Side-chain edits in an antibody against a DUF4440 domain-containing protein

An arginine stood out on one strand of the target, a DUF4440 domain-containing protein. In the starting complex, acidic and basic side chains from an antibody Fv crowded around it. All structures and binding effects described here were predicted by computation, and none was measured.

Target sequence: MNELANHLQTLEEALLTTEVRQSTERLRELLTDDFFEIGSSGRLLYQDWDQTTLQLDPIEAKLCEFTLHPLTEGHVLVTYHLVQPVLNRETRRSSIWIFVDGRWKMRFHQGTVVPPEAT

Starting antibody: VH: QVQLQQSGPRLVRPSQTLSLTCAISGDSIKKKPREWSWIRQSPSRGLEWLGRTLVEEGVYNYYAVSVKSRITVNPDTSRNQFTLQLNSVTPEDTALYYCARETSLLFVGRFFDYWGQGTLVTVSS VL: QSALTQPASVSGSPGQSITISCTGTSSDPGVGIEVSWYQQHPDKAPKVLLYDFSFRPSGVSSRFSGSKSGNTASLTISGLQAEDQADYHCSSDAPGPREVFGGGTKLTVL

Structure prediction before any mutation:
Amino acid sequence: MNELANHLQTLEEALLTTEVRQSTERLRELLTDDFFEIGSSGRLLYQDWDQTTLQLDPIEAKLCEFTLHPLTEGHVLVTYHLVQPVLNRETRRSSIWIFVDGRWKMRFHQGTVVPPEAT
Amino acid sequence: QVQLQQSGPRLVRPSQTLSLTCAISGDSIKKKPREWSWIRQSPSRGLEWLGRTLVEEGVYNYYAVSVKSRITVNPDTSRNQFTLQLNSVTPEDTALYYCARETSLLFVGRFFDYWGQGTLVTVSS
Amino acid sequence: QSALTQPASVSGSPGQSITISCTGTSSDPGVGIEVSWYQQHPDKAPKVLLYDFSFRPSGVSSRFSGSKSGNTASLTISGLQAEDQADYHCSSDAPGPREVFGGGTKLTVL
């Protein structure tokens, strides 16, 4: 449990790096072919496997309160708080990871904006 | 590479229907759930998003409130293209019309990454 | 009446920094979620400069940077150059799901 949680957190953090985000090969190792997400605006977002010309900046963020929620064998939900200081933005995130082809791959991701506290 | 090629009449009379076509090369409207939009530009309004189509298991269309009663966006998956129909046009519909692809980037959001060349449509008698 | 407010024009001299704002209305929270910026030279289609407030696609100069504060997104162009003279547009998601653009800002380099 703790070993899997640490492993999945490492994979979530890898998806924020330039190295992974701009490599189709690395993304195919970490995302299922049918991966999709719901963006903070409520729109469905699908991975563009043919988009190789865009260079993606790293996402500068910190994952806090990373928690693994087992569902069934080979299927887990993770939740965490993502802090993006440059944007002054915090989101709650959820991902479904499945064990497939001998590795864990993300099947689904969703982020929800946490409104900042009024000053 | 992805290219969006526009075609259609450049002069339309008031009360008629404006029809434009956007042909897609280097990508597929059917095989990948992407969103394909029409956007127009005029000196008085700047850029104005008109609507989009998404082909997945079905066809899902979304339209700007300002034109919702007059607009239809139709995908044509057999020809890998999509069309704009804007009914009952007036001179205020005179604009430079663009088709565009919306793309998403993992965890970050969406933007219009490929645009057609633009079609200036004049609505005049 | 655009849901996103931009100044109609801004100007600056070569080498200076300028900032273009994009403000949502109190009834349109879209700017609080995600904003993109587009550059448009005369007779050309718009080209994305920034997405999700501050991220640059490949090929966009680091002289372009973005930020947000509350319901206002900002595009900053540092080291202003003659080729930066263009129109600049912001866009954001709106409920429903829809897209909205700002009215556009004409940048003149003096």

Residues are numbered sequentially along each chain rather than by an antibody scheme, and that arginine was target Arg43.

The first variant changed heavy-chain leucine 106 to phenylalanine and light-chain serine 54 to arginine, and it ranked lower than the start. Leu106, in CDR-H3, had rested against target Leu31 and Phe35, while Ser54, in CDR-L2, only grazed target Leu87. The variant could not be placed reliably on the target, so its contacts offered no explanation.

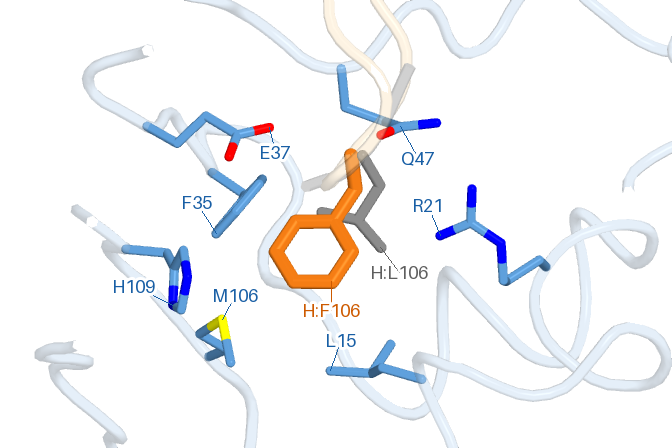
Heavy-chain leucine 106 to phenylalanine, with the old side chain in gray, the new one in orange and target residues, including Arg21 and Phe35, in blue. These views use one predicted model apiece and draw its polar contacts as dashes; the text goes by what most predictions agree on, which may be fewer bonds.

Changing heavy-chain phenylalanine 107 to alanine and light-chain serine 58 to tyrosine was expected to hurt greatly. Phe107, in CDR-H3, had nestled among target Leu15, Leu16, Ile59, Met106 and His109, and Ser58 had hydrogen-bonded to the backbone of target Thr53. Alanine probably left that largely hydrophobic pocket unfilled, but no dependable structure emerged and the edits were not separated.

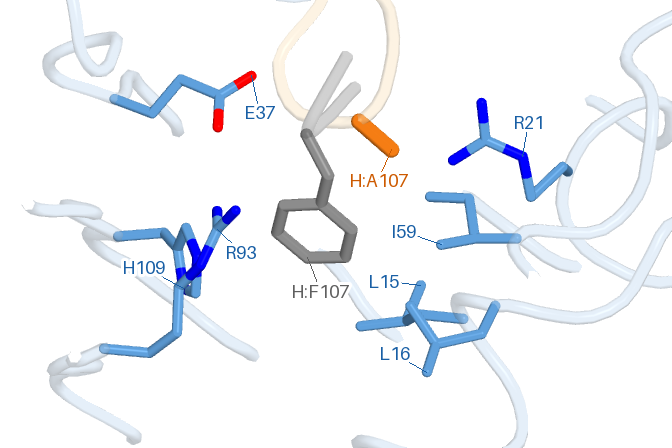
Heavy-chain phenylalanine 107 to alanine, overlaid on the earlier pose near target Leu15, Leu16, Ile59 and His109.

Heavy-chain arginine 52 to leucine, in CDR-H2, left the ranking about the same. Leucine removed a positive charge from beside target Arg43 but hardly reached that residue. Easing this repulsion apparently offered little, and the start was retained.

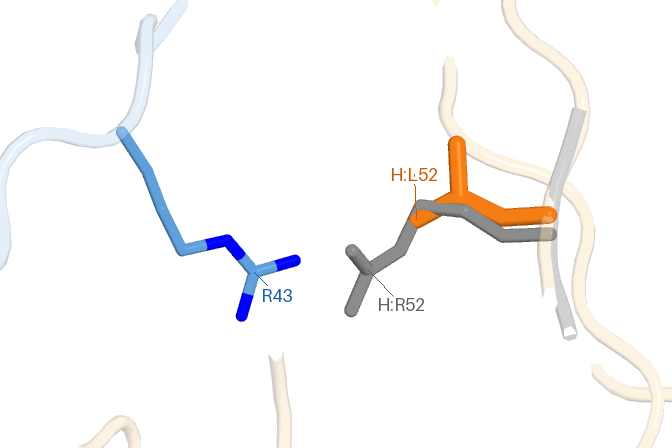
Heavy-chain arginine 52 to leucine, beside target Arg43.

With heavy-chain leucine 105 to lysine, the design ranked higher. This CDR-H3 residue kept its contact with target Leu56 and added a hydrogen bond to the backbone of target Thr53. Lysine's long carbon stem and charged tip can serve both roles, which may have outweighed the loss of hydrogen bonds to target Tyr46 elsewhere. This became the best design so far.

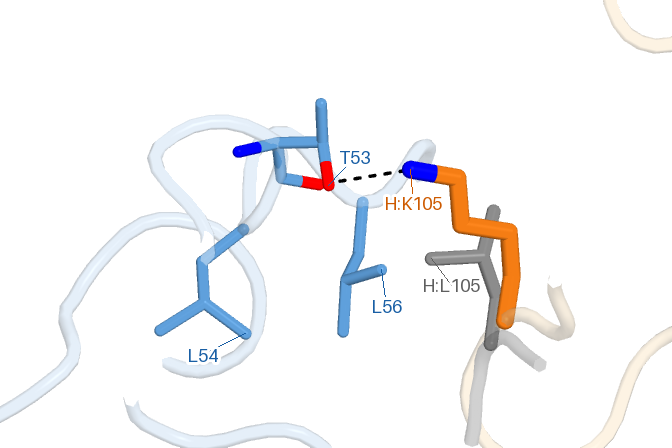
Heavy-chain leucine 105 to lysine, with target Thr53, Leu54 and Leu56.

On that background, heavy-chain leucine 106 to serine with heavy-chain arginine 110 to tyrosine ranked lower. Serine made hydrogen bonds, including to target Glu37, but gave up leucine's packing against target Leu31 and Leu56. Tyr110, also in CDR-H3, bonded to the backbone of target Arg43, and the antibody shifted. The polar gains may not have repaid the lost hydrophobic contact.

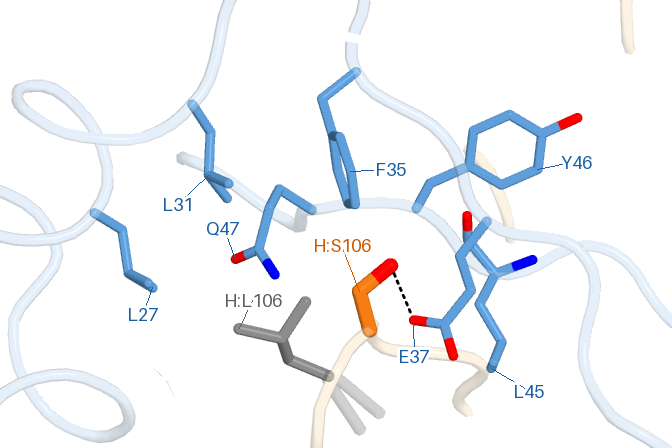
Heavy-chain leucine 106 to serine, among target Leu31, Phe35, Glu37 and Tyr46.

A variant combining heavy-chain phenylalanine 107 to glutamate with light-chain proline 95 to glutamine ranked far lower. Pro95, in CDR-L3, had only brushed target Ser41. Putting an acid into Phe107's pocket, near target Glu37, was plausibly costly, although the variant's placement was too uncertain to confirm this.

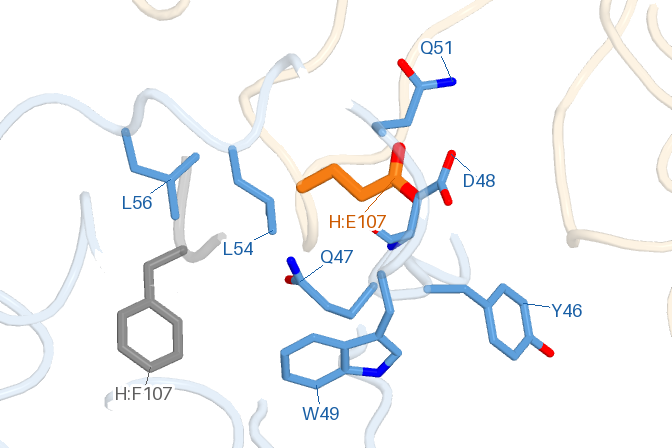
Heavy-chain phenylalanine 107 to glutamate, overlaid on the earlier pose, with target Tyr46, Trp49 and Leu56.

Heavy-chain phenylalanine 107 to histidine, made alone, was expected to hurt. Histidine still lay against target Met106 and His109 and added a hydrogen bond to target Glu37, but lost touch with Leu15, Leu16 and Ile59. The pocket seemed to value a larger nonpolar ring above an extra polar bond.

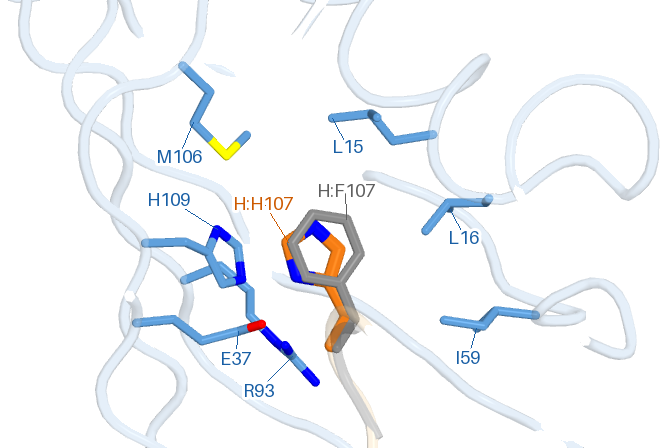
Heavy-chain phenylalanine 107 to histidine, with target Leu15, Glu37, Met106 and His109.

Pairing heavy-chain leucine 106 to histidine with light-chain arginine 98 to lysine gave a lower rank. Like serine, His106 bonded to target Glu37 and let go of target Leu31 and Leu56, although it picked up Leu15 and His109. Either residue at light-chain position 98 scarcely met target Arg43. The pattern suggested a preference for leucine at 106, without isolating it.

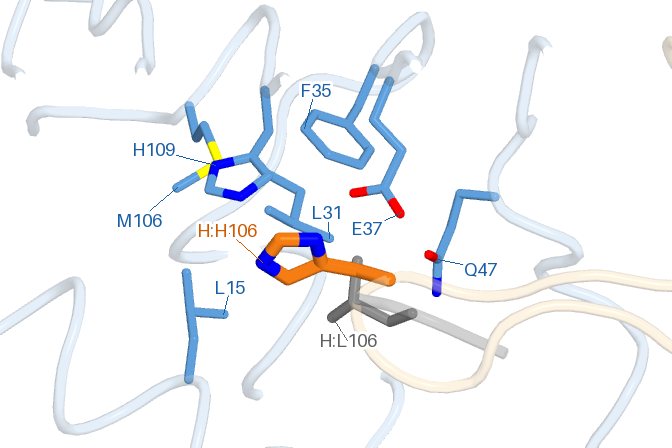
Heavy-chain leucine 106 to histidine, with target Leu15, Leu31, Phe35 and Glu37.

Light-chain glutamate 34 to glutamine and light-chain glutamate 99 to glutamine were together expected to hurt. Position 34, in CDR-L1, lost a marginal contact with target Arg89, and position 99, in CDR-L3, lost its salt bridge to target Arg43. Because glutamine keeps roughly the shape of glutamate, the missing charges were the likely cause.

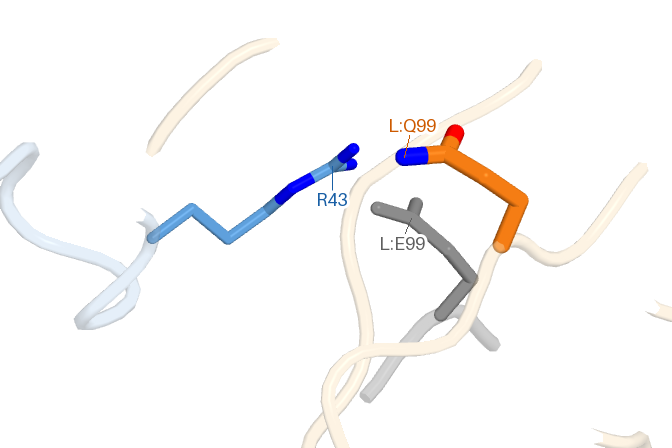
Light-chain glutamate 99 to glutamine, beside target Arg43.

Changing heavy-chain glutamate 56 to arginine made little predicted difference. In CDR-H2, glutamate had leaned on target Tyr46, which arginine only skimmed. Charge seemed unimportant here, and the best design so far still carried only the Lys105 edit.

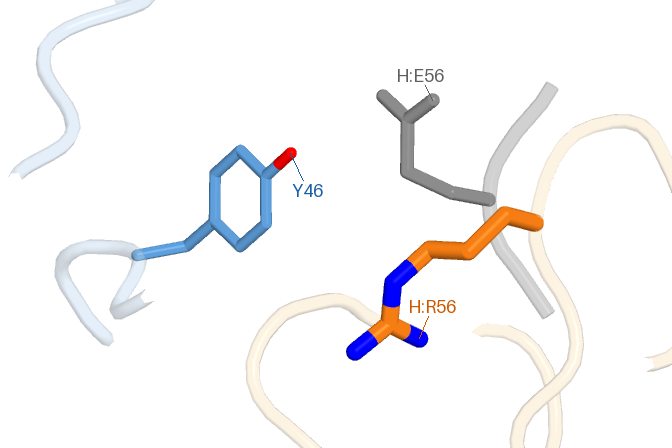
Heavy-chain glutamate 56 to arginine, beside target Tyr46.

With light-chain phenylalanine 55 to lysine and light-chain proline 97 to phenylalanine, the design ranked far lower. Phe55, in CDR-L2, had contacted target Asp57, and Pro97, in CDR-L3, had sat against target Ser41 and Arg43. Losing the aromatic contact or the loop-stiffening proline could have mattered, but there was no trustworthy structure to tell.

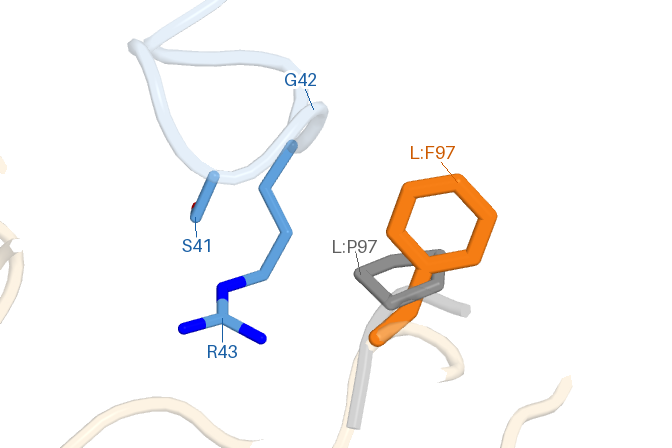
Light-chain proline 97 to phenylalanine, with target Ser41, Gly42 and Arg43.

Heavy-chain lysine 32 to arginine with heavy-chain phenylalanine 107 to glutamine was expected to hurt badly. In CDR-H1, Arg32 lay against target Tyr46 while neighbouring Lys31 took over the salt bridge to target Asp50. Gln107 kept its backbone bond to target Glu37 but packed only against target His109, again suggesting an underfilled pocket.

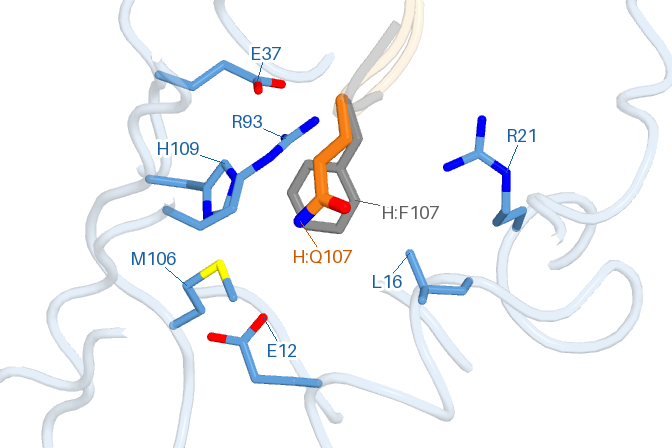
Heavy-chain phenylalanine 107 to glutamine, with target Leu16, Glu37, Met106 and His109.

The variant carrying heavy-chain glutamate 102 to threonine and light-chain isoleucine 33 to glutamine ranked far lower. Threonine removed a CDR-H3 salt bridge to target Arg43. In CDR-L1, glutamine lost both isoleucine's packing against target Ser40 and its backbone hydrogen bond to target Arg89. Either edit could have been responsible, and neither was kept.

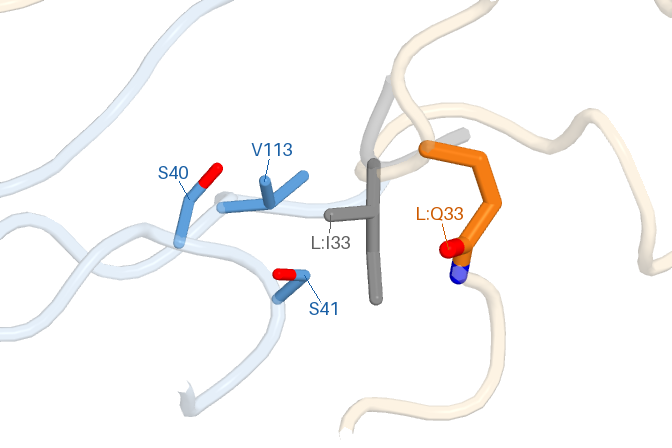
Light-chain isoleucine 33 to glutamine, with target Ser40, Ser41 and Val113.

Heavy-chain proline 33 to alanine with heavy-chain glycine 109 to aspartate was expected to help greatly. Gly109, in CDR-H3, had made no lasting contact. Aspartate hydrogen-bonded to the backbones and side chains of target Ser40 and Ser41 and formed a salt bridge with target Arg43. Such a loop, offering amides and hydroxyls, generally suits a carboxylate. Ala33, in CDR-H1, traded target Tyr46 for Asp48 and may also have contributed. Both edits joined Lys105 in the best design so far.

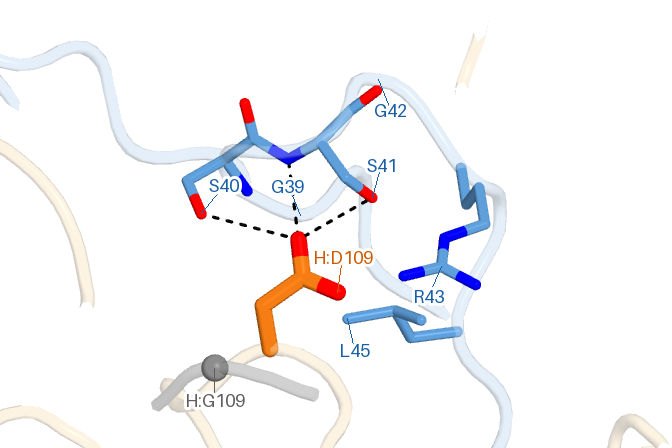
Heavy-chain glycine 109 to aspartate, with target Gly39, Ser40, Ser41 and Arg43.

From there, heavy-chain glutamate 56 to arginine with heavy-chain arginine 110 to tyrosine ranked higher, and both were kept. Arg56 settled against target Tyr46. Tyr110 removed a positive charge near target Arg43, preserved the packing there and on Leu45, and added packing and a hydrogen bond to the backbone at target Leu44. The gain came despite heavy-chain Asp109 and light-chain Asp93 losing their salt bridges to Arg43. The earlier neutral result for Arg56 pointed toward the tyrosine, but that edit was never tested alone.

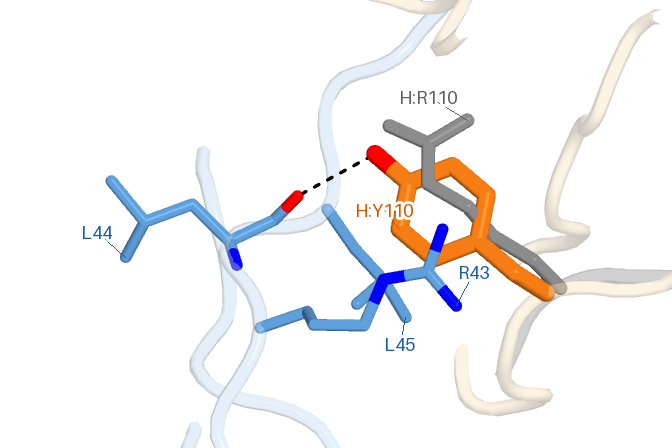
Heavy-chain arginine 110 to tyrosine, with target Arg43, Leu44 and Leu45.

This design was the best overall and ranked far higher than the start, with a confidently predicted interface. It carried heavy-chain Ala33, Arg56, Lys105, Asp109 and Tyr110, with an unchanged light chain.

Final antibody: VH: QVQLQQSGPRLVRPSQTLSLTCAISGDSIKKKAREWSWIRQSPSRGLEWLGRTLVREGVYNYYAVSVKSRITVNPDTSRNQFTLQLNSVTPEDTALYYCARETSKLFVDYFFDYWGQGTLVTVSS VL: QSALTQPASVSGSPGQSITISCTGTSSDPGVGIEVSWYQQHPDKAPKVLLYDFSFRPSGVSSRFSGSKSGNTASLTISGLQAEDQADYHCSSDAPGPREVFGGGTKLTVL

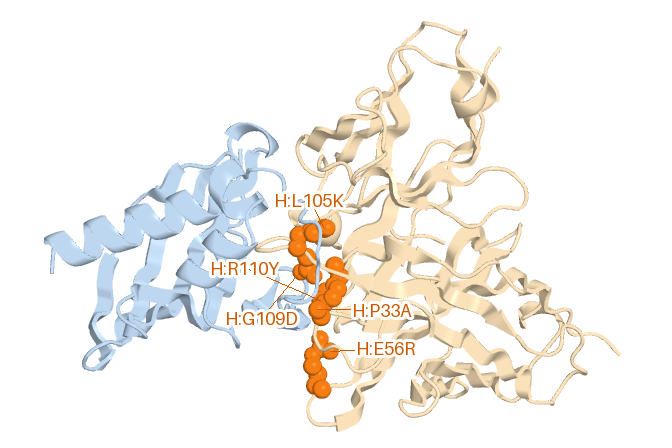
The final complex, with the target in pale blue, the antibody in pale orange and the side chains that differ from the start as orange spheres.

Against this target, the predictions favored an interface centred on CDR-H3. In the heavy chain, that meant phenylalanine at 107 for the hydrophobic pocket and lysine at 105 beside target Leu56. Paired edits also supported leucine at 106 against target Leu31 and Phe35, aspartate at 109 for the loop bearing target Ser40 and Ser41, and tyrosine at 110 along the following strand. Around target Arg43, the predictions favored keeping heavy-chain Glu102 and light-chain Glu99 acidic, with light-chain Ile33, Phe55 and Pro97 providing further packing, though these too were changed only in pairs. They argued against small or polar residues at heavy-chain 107, against neutralizing the acids facing Arg43, and against trading hydrophobic packing for extra hydrogen bonds.